Target, an N-acetyltransferase from Corynebacterium: MTLVDKKNNDVSVSRNEAESRYEITYADAAKPAGFAEYLINDNDRIFYHTEIDDQFGGRGLASILVGEALKDTFPSGQVVVGLCPFVKGHVEKKGYDGAYRDGTKDDMAFIREMKR

Starting binder, a nanobody (VHH) numbered sequentially along its chain: EVQLVESGGGLVQPGGSLRLSCAASGRIFESYVLGWFRQAPGKGRELVASIMWSSDISYYPDSVEGRFTISRDNAKRMVYLQMNSLRAEDTAVYYCAAAKGVDEIDRAEYWGQGTQVTVSS

Much of the site is a target helix carrying Lys105, Met108, Ala109, Ile111, Arg112 and Lys115, followed by Arg116. It offers both nonpolar surface and positive charge. The target's Leu83, Pro85 and the strand residues Tyr48 and His49 make up most of the rest, and the nanobody reaches this surface mainly through CDR2 and CDR3. All structures and binding effects here are computed, and none is measured.

Each trial replaces binder residues in the baseline, meaning the best design so far. Trial 1 combines Ser31 to Gln in CDR1 with Ile105 to Leu in CDR3. The serine grazes the target's His49 and Pro85, while the isoleucine rests against its Arg112. Scoring the pair suggests poorer binding. The variant has no reliable pose from which to read contacts, so neither replacement can be singled out, and both are dropped.

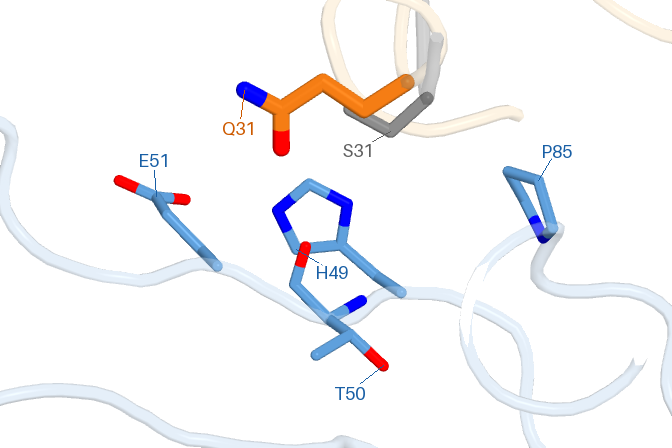
Ser31 to Gln, laid onto the earlier pose near target His49, Thr50, Glu51 and Pro85, with the old side chain gray, the new one orange and target residues blue. These views use one predicted model apiece and draw its polar contacts as dashes; the text follows the consensus of the predictions, so the two can differ.

Trial 2 is Ser31 to Gly, at the same lightly touching CDR1 position. The predicted effect on binding is an improvement, and Gly31 enters the baseline. The glycine only brushes target Pro85, but binder Lys100 gains a salt bridge to target Glu51 and binder Asp103 a hydrogen bond to target His49. Some packing by the binder's Ser54 and Ile105 is lost. Removing the side chain may let the loops settle closer to the target's strands.

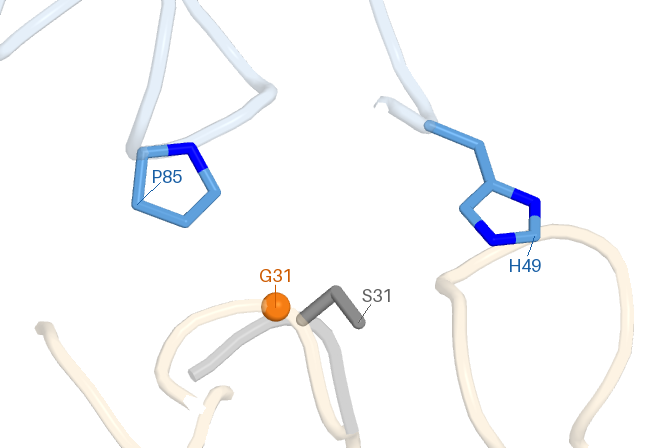
Ser31 to Gly, with target His49 and Pro85.

Trial 3 is Ser58 to Glu in CDR2, where the serine barely reaches target Lys105 and Met108. The variant's modelled grip is far looser, so Ser58 stays. Glutamate makes the same marginal contacts and forms no salt bridge with the lysine. A longer side chain may fit poorly here, though the contacts don't show why.

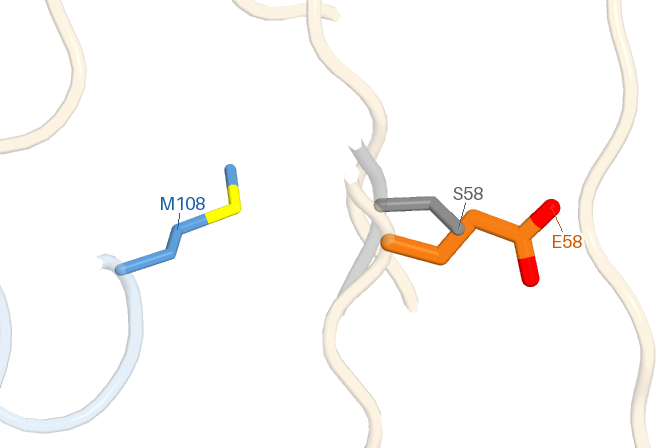
Ser58 to Glu, with target Met108.

Trial 4 takes Ile105 to Leu by itself, with the isoleucine now only skimming target Arg112. For this variant, predicted binding deteriorates, and it is set aside. Leucine has no lasting target contact. Despite some new packing elsewhere, hydrogen bonds disappear between binder Tyr59 and target Arg112, and between binder Arg107 and the backbone of target Lys115. Isoleucine branches closer to the backbone than leucine, which may help shape CDR3.

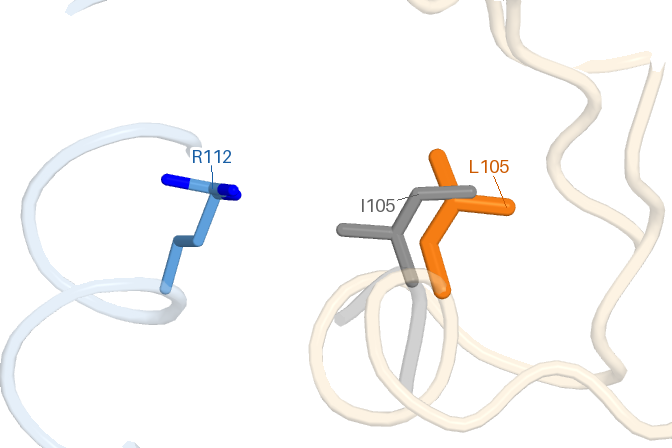
Ile105 to Leu, with target Arg112.

Trial 5 is Glu30 to Asn, at a CDR1 residue that lies against target Pro85. With this replacement the complex is expected to form much less readily, so Glu30 remains. Asparagine still meets the proline, but the salt bridge from binder Lys100 to target Glu51 goes. Being shorter, with less nonpolar stem than glutamate, asparagine may make a poorer partner for the proline ring.

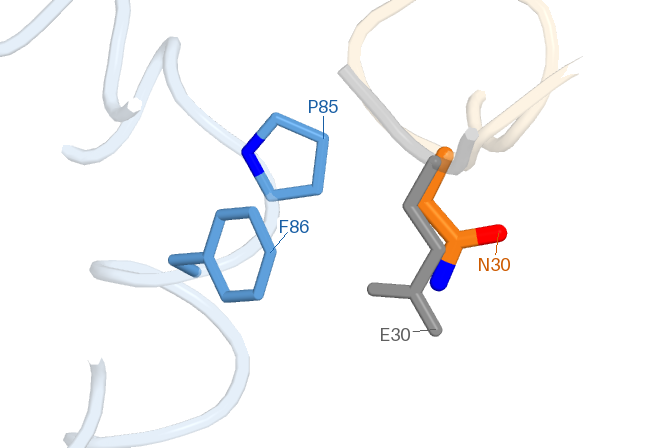
Glu30 to Asn, with target Pro85 and Phe86.

Trial 6 pairs Val33 to Trp in CDR1 with Glu104 to Thr in CDR3. The old residues lightly touch target Met108 and His49, respectively. The pair is predicted to make the binder far less potent at binding, and is discarded. No dependable pose emerges. Tryptophan could be too bulky beside the methionine, but its effect can't be separated from that of losing the glutamate.

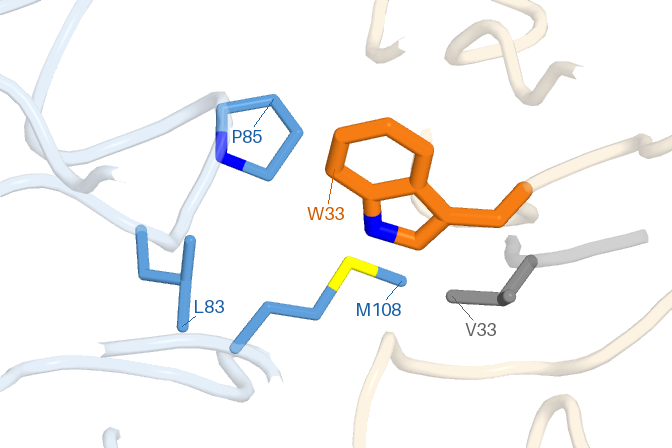
Val33 to Trp, with target Leu83, Pro85 and Met108.

Trial 7 combines Tyr59 to Val in CDR2 with Val102 to Pro in CDR3. The tyrosine packs against target Ala109 and Arg112 and hydrogen-bonds to the arginine, while the valine sits on target Leu83, Met108 and Ile111. Scoring suggests better binding, and both replacements join the baseline. Val59 now lies on target Lys105 and Met108, and Pro102 on target Tyr48 and Ile111. The binder's Val33 packs against Met108, its Ile105 regains Arg112, and its Asp106 adds a salt bridge to Arg116, although its Asp103 loses the hydrogen bond to His49. Compact side chains may seat the helix better, and proline may stiffen CDR3, but the credit belongs to the pair.

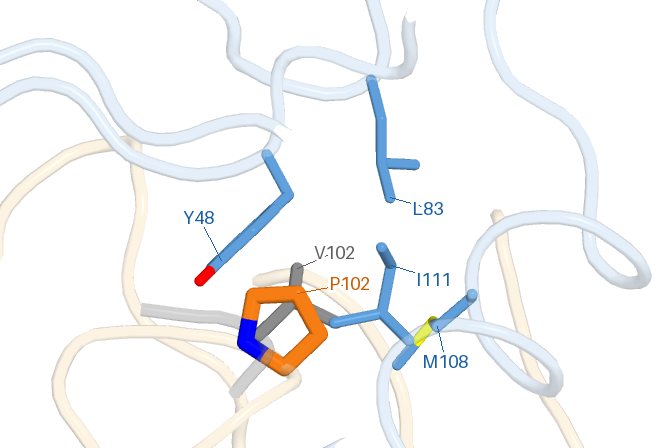
Val102 to Pro, with target Tyr48, Leu83, Met108 and Ile111.

Trial 8 makes Ile57 to Leu in CDR2 and Gly101 to Asn in CDR3. The isoleucine covers target Lys105 and Met108, and the glycine just reaches target His49. The computed effect is a large reduction in binding, so neither is kept. Leu57 contacts target Thr104 instead. Asn101 packs on target His49 and hydrogen-bonds to the backbone of target Thr50, and binder Asp103 also engages His49. Meanwhile the binder's Glu30, Val33 and Leu47 lose their packing on Pro85, Met108 and Arg112, respectively. The new polar contacts apparently fail to pay for the lost packing, whichever replacement is responsible.

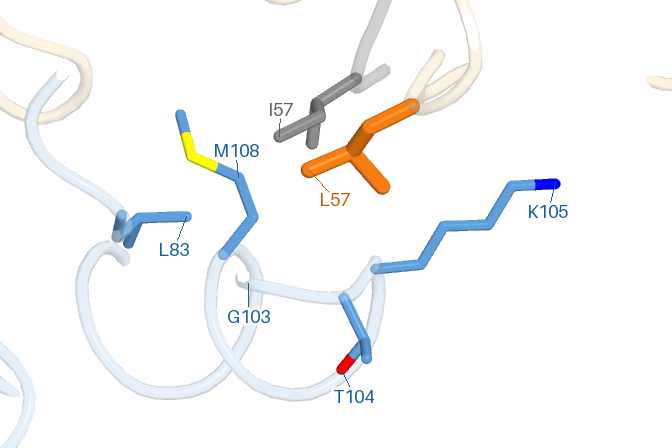
Ile57 to Leu, with target Leu83, Gly103, Thr104, Lys105 and Met108.

Trial 9 is Leu34 to Met, at a CDR1 position with no stable target contact. The variant's predicted grip is far looser, and Leu34 stays. There is no trustworthy pose, so contacts offer no explanation. This position usually faces the nanobody's core, where any effect would be indirect and could depend on the surrounding sequence.

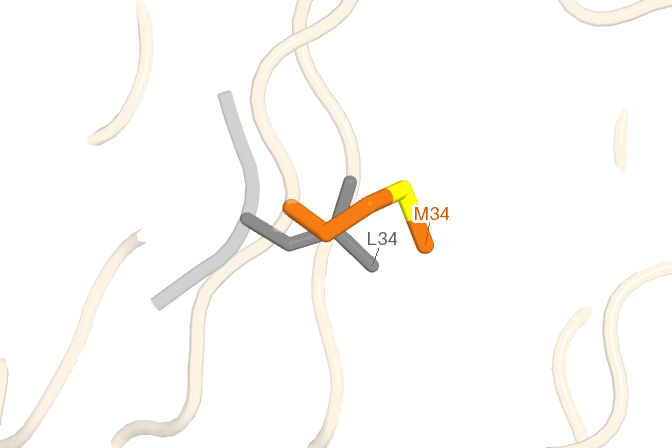
Leu34 to Met, with no target residue close enough to draw.

Trial 10 is Phe29 to Pro, another CDR1 residue that makes no steady contact with the target. For this variant, predicted binding improves, and Pro29 is carried forward. Proline stays clear of the target too, and binder Asp106 loses its packing on target Arg112 while keeping the salt bridge. The contacts don't account for the gain. Proline may restrict CDR1 to a shape that suits the site.

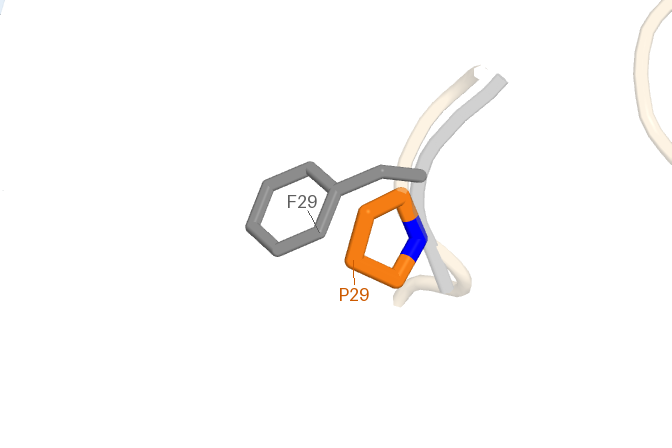
Phe29 to Pro, with no target residue close enough to draw.

Trial 11 is Ser58 to Tyr, with the serine now grazing only target Lys105. The complex is expected to form much less readily, and the baseline stands. The ring adds no real contact, while binder Met52 loses target Leu83 and binder Glu65 loses its salt bridge to target Lys105. Taken with the glutamate result, this suggests that larger side chains here disturb how CDR2 sits.

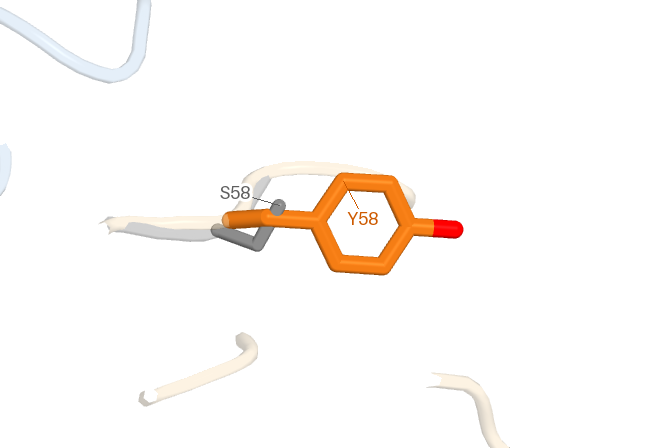
Ser58 to Tyr, with no target residue close enough to draw.

Trial 12 is Gly31 to Asp, where the glycine faintly touches target Pro85. In the model this makes the binder less potent at binding, so Gly31 is retained. Yet aspartate packs on that proline and hydrogen-bonds to target His49 and the backbone of target Thr50. Those bonds may not repay the cost of stripping water from a carboxylate, or the loop may simply prefer glycine's backbone freedom.

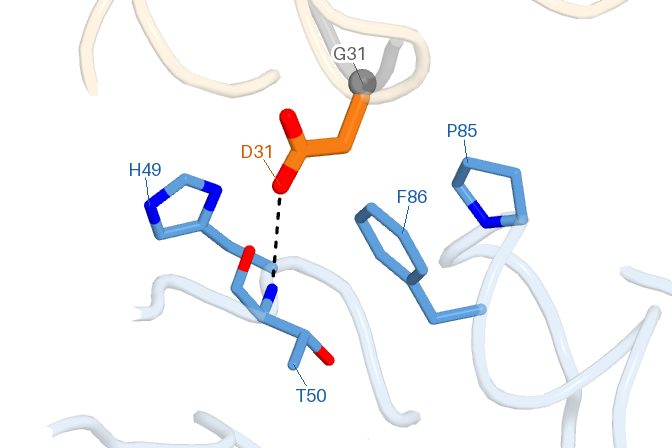
Gly31 to Asp, with target His49, Thr50, Pro85 and Phe86.

Trial 13 is Glu30 to Ile, again at the residue resting on target Pro85. Scoring suggests essentially unchanged binding, and the baseline keeps Glu30. Isoleucine reaches both Pro85 and Phe86 on the target, while the salt bridge from binder Lys100 to target Glu51 is lost, as it is with asparagine. Extra nonpolar packing may offset that loss in a way asparagine cannot.

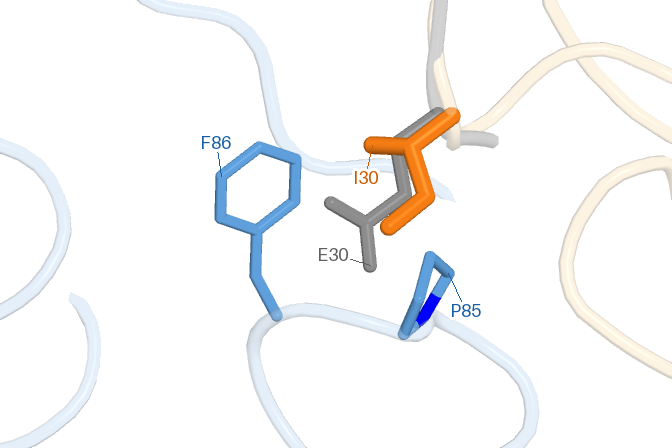
Glu30 to Ile, with target Pro85 and Phe86.

Trial 14 is Arg107 to Phe in CDR3. The arginine hydrogen-bonds to the backbone of target Lys115. The predicted effect on binding is a reduction, so Arg107 stays. Phenylalanine only brushes target Lys115 and Arg116. Its ring cannot donate a hydrogen bond, which probably leaves the end of the helix less well held.

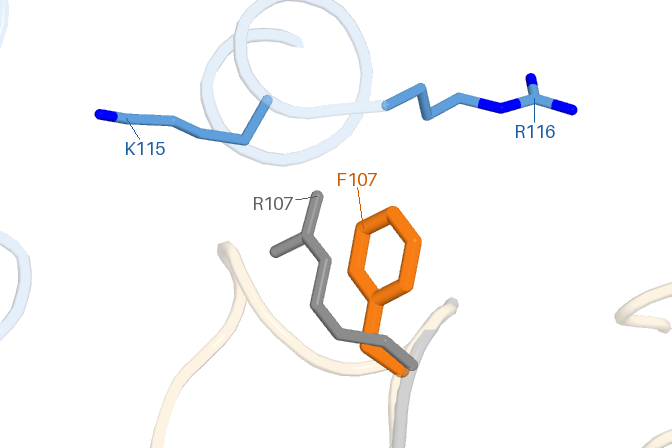
Arg107 to Phe, with target Lys115 and Arg116.

Trial 15 is Pro102 to Ile, replacing the ring that sits against target Tyr48 and Ile111. The modelled grip is far looser, and Pro102 remains. Isoleucine touches target Leu83, Met108, Ile111 and Arg112 but gives up Tyr48. Binder Val33 also comes off Met108, and binder Arg107 loses its backbone hydrogen bond. The position seems to need a compact shape or a constrained backbone more than extra hydrophobic bulk.

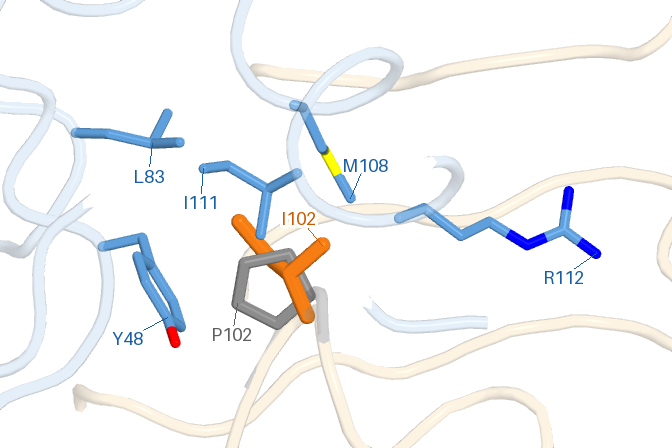
Pro102 to Ile, with target Tyr48, Leu83, Met108, Ile111 and Arg112.

Trial 16 combines Asp103 to Asn with Asp106 to Thr in CDR3. Asp103 packs against target Tyr48 and Lys115, close to the like charge of target Glu37, while Asp106 forms salt bridges with target Arg112 and Arg116. For this variant, predicted binding deteriorates sharply, and both aspartates stay. No reliable pose is found. Removing negative charge opposite such a basic helix plausibly outweighs any relief near Glu37, though neither replacement is tested alone.

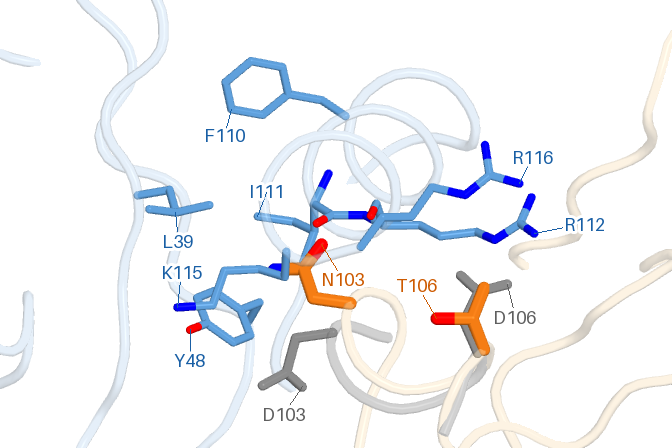
Asp103 to Asn and Asp106 to Thr, laid onto the earlier pose near target Leu39, Tyr48, Phe110, Ile111, Arg112, Lys115 and Arg116.

Trial 17 pairs Leu34 to Met with Glu104 to Lys, neither old residue having a steady target contact. The complex is expected to form about as readily as before, and the baseline is unchanged. Both new residues also stay off the target. Met34 fares very differently here than in trial 9. The accompanying Lys104 or the newer Pro29 might compensate, but the contacts don't settle it.

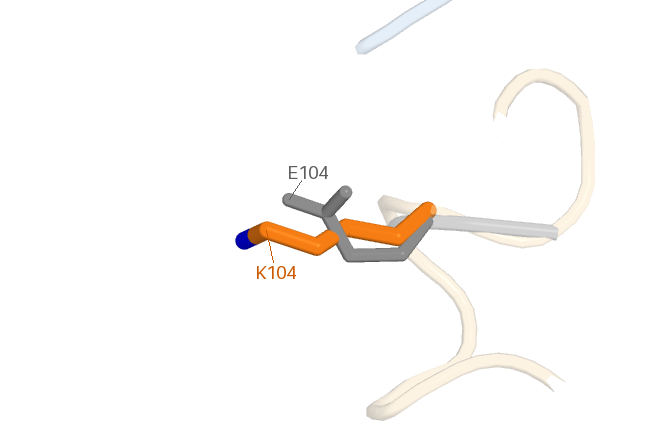
Glu104 to Lys, with no target residue close enough to draw.

The best design is the baseline from trial 10, carrying Phe29 to Pro, Ser31 to Gly, Tyr59 to Val and Val102 to Pro. It is predicted to bind far better than the start, with a confidently modelled interface.

Final sequence: EVQLVESGGGLVQPGGSLRLSCAASGRIPEGYVLGWFRQAPGKGRELVASIMWSSDISVYPDSVEGRFTISRDNAKRMVYLQMNSLRAEDTAVYYCAAAKGPDEIDRAEYWGQGTQVTVSS

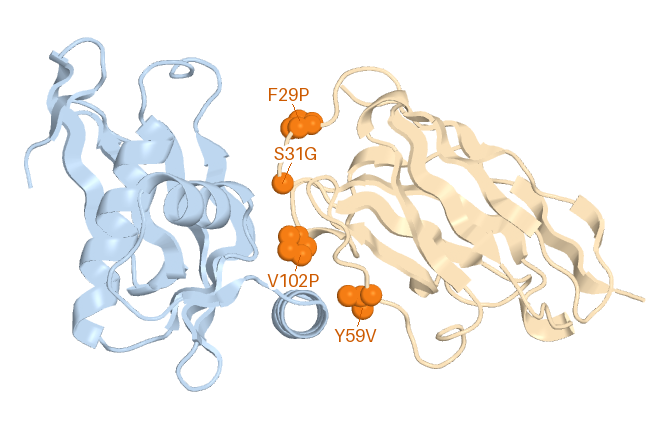
The whole final complex, with the target pale blue, the binder pale orange and side chains that differ from the start as orange spheres.

For this target, the predictions favor closely fitted nonpolar side chains around the helix. The binder's Val33, Met52, Ile57 and Val59 gather on target Met108, its Pro102 meets Tyr48 and Ile111, and its Leu47 and Ile105 lie against Arg112. Complementary polar groups border that packing: binder Glu65 pairs with target Lys105, Asp106 with Arg112 and Arg116, and Lys100 with Glu51, while binder Arg107 donates a hydrogen bond to the Lys115 backbone. In CDR1, the predictions favor proline at 29, glycine at 31, and a residue at 30 with enough nonpolar surface for target Pro85, such as glutamate or isoleucine.

They disfavor larger side chains at binder position 58, isoleucine at 102, leucine at 105, phenylalanine at 107 and neutralizing Asp103 and Asp106 together. New hydrogen bonds to target His49 and Thr50 are no guarantee of a predicted gain, so judge each replacement by what happens across the whole interface.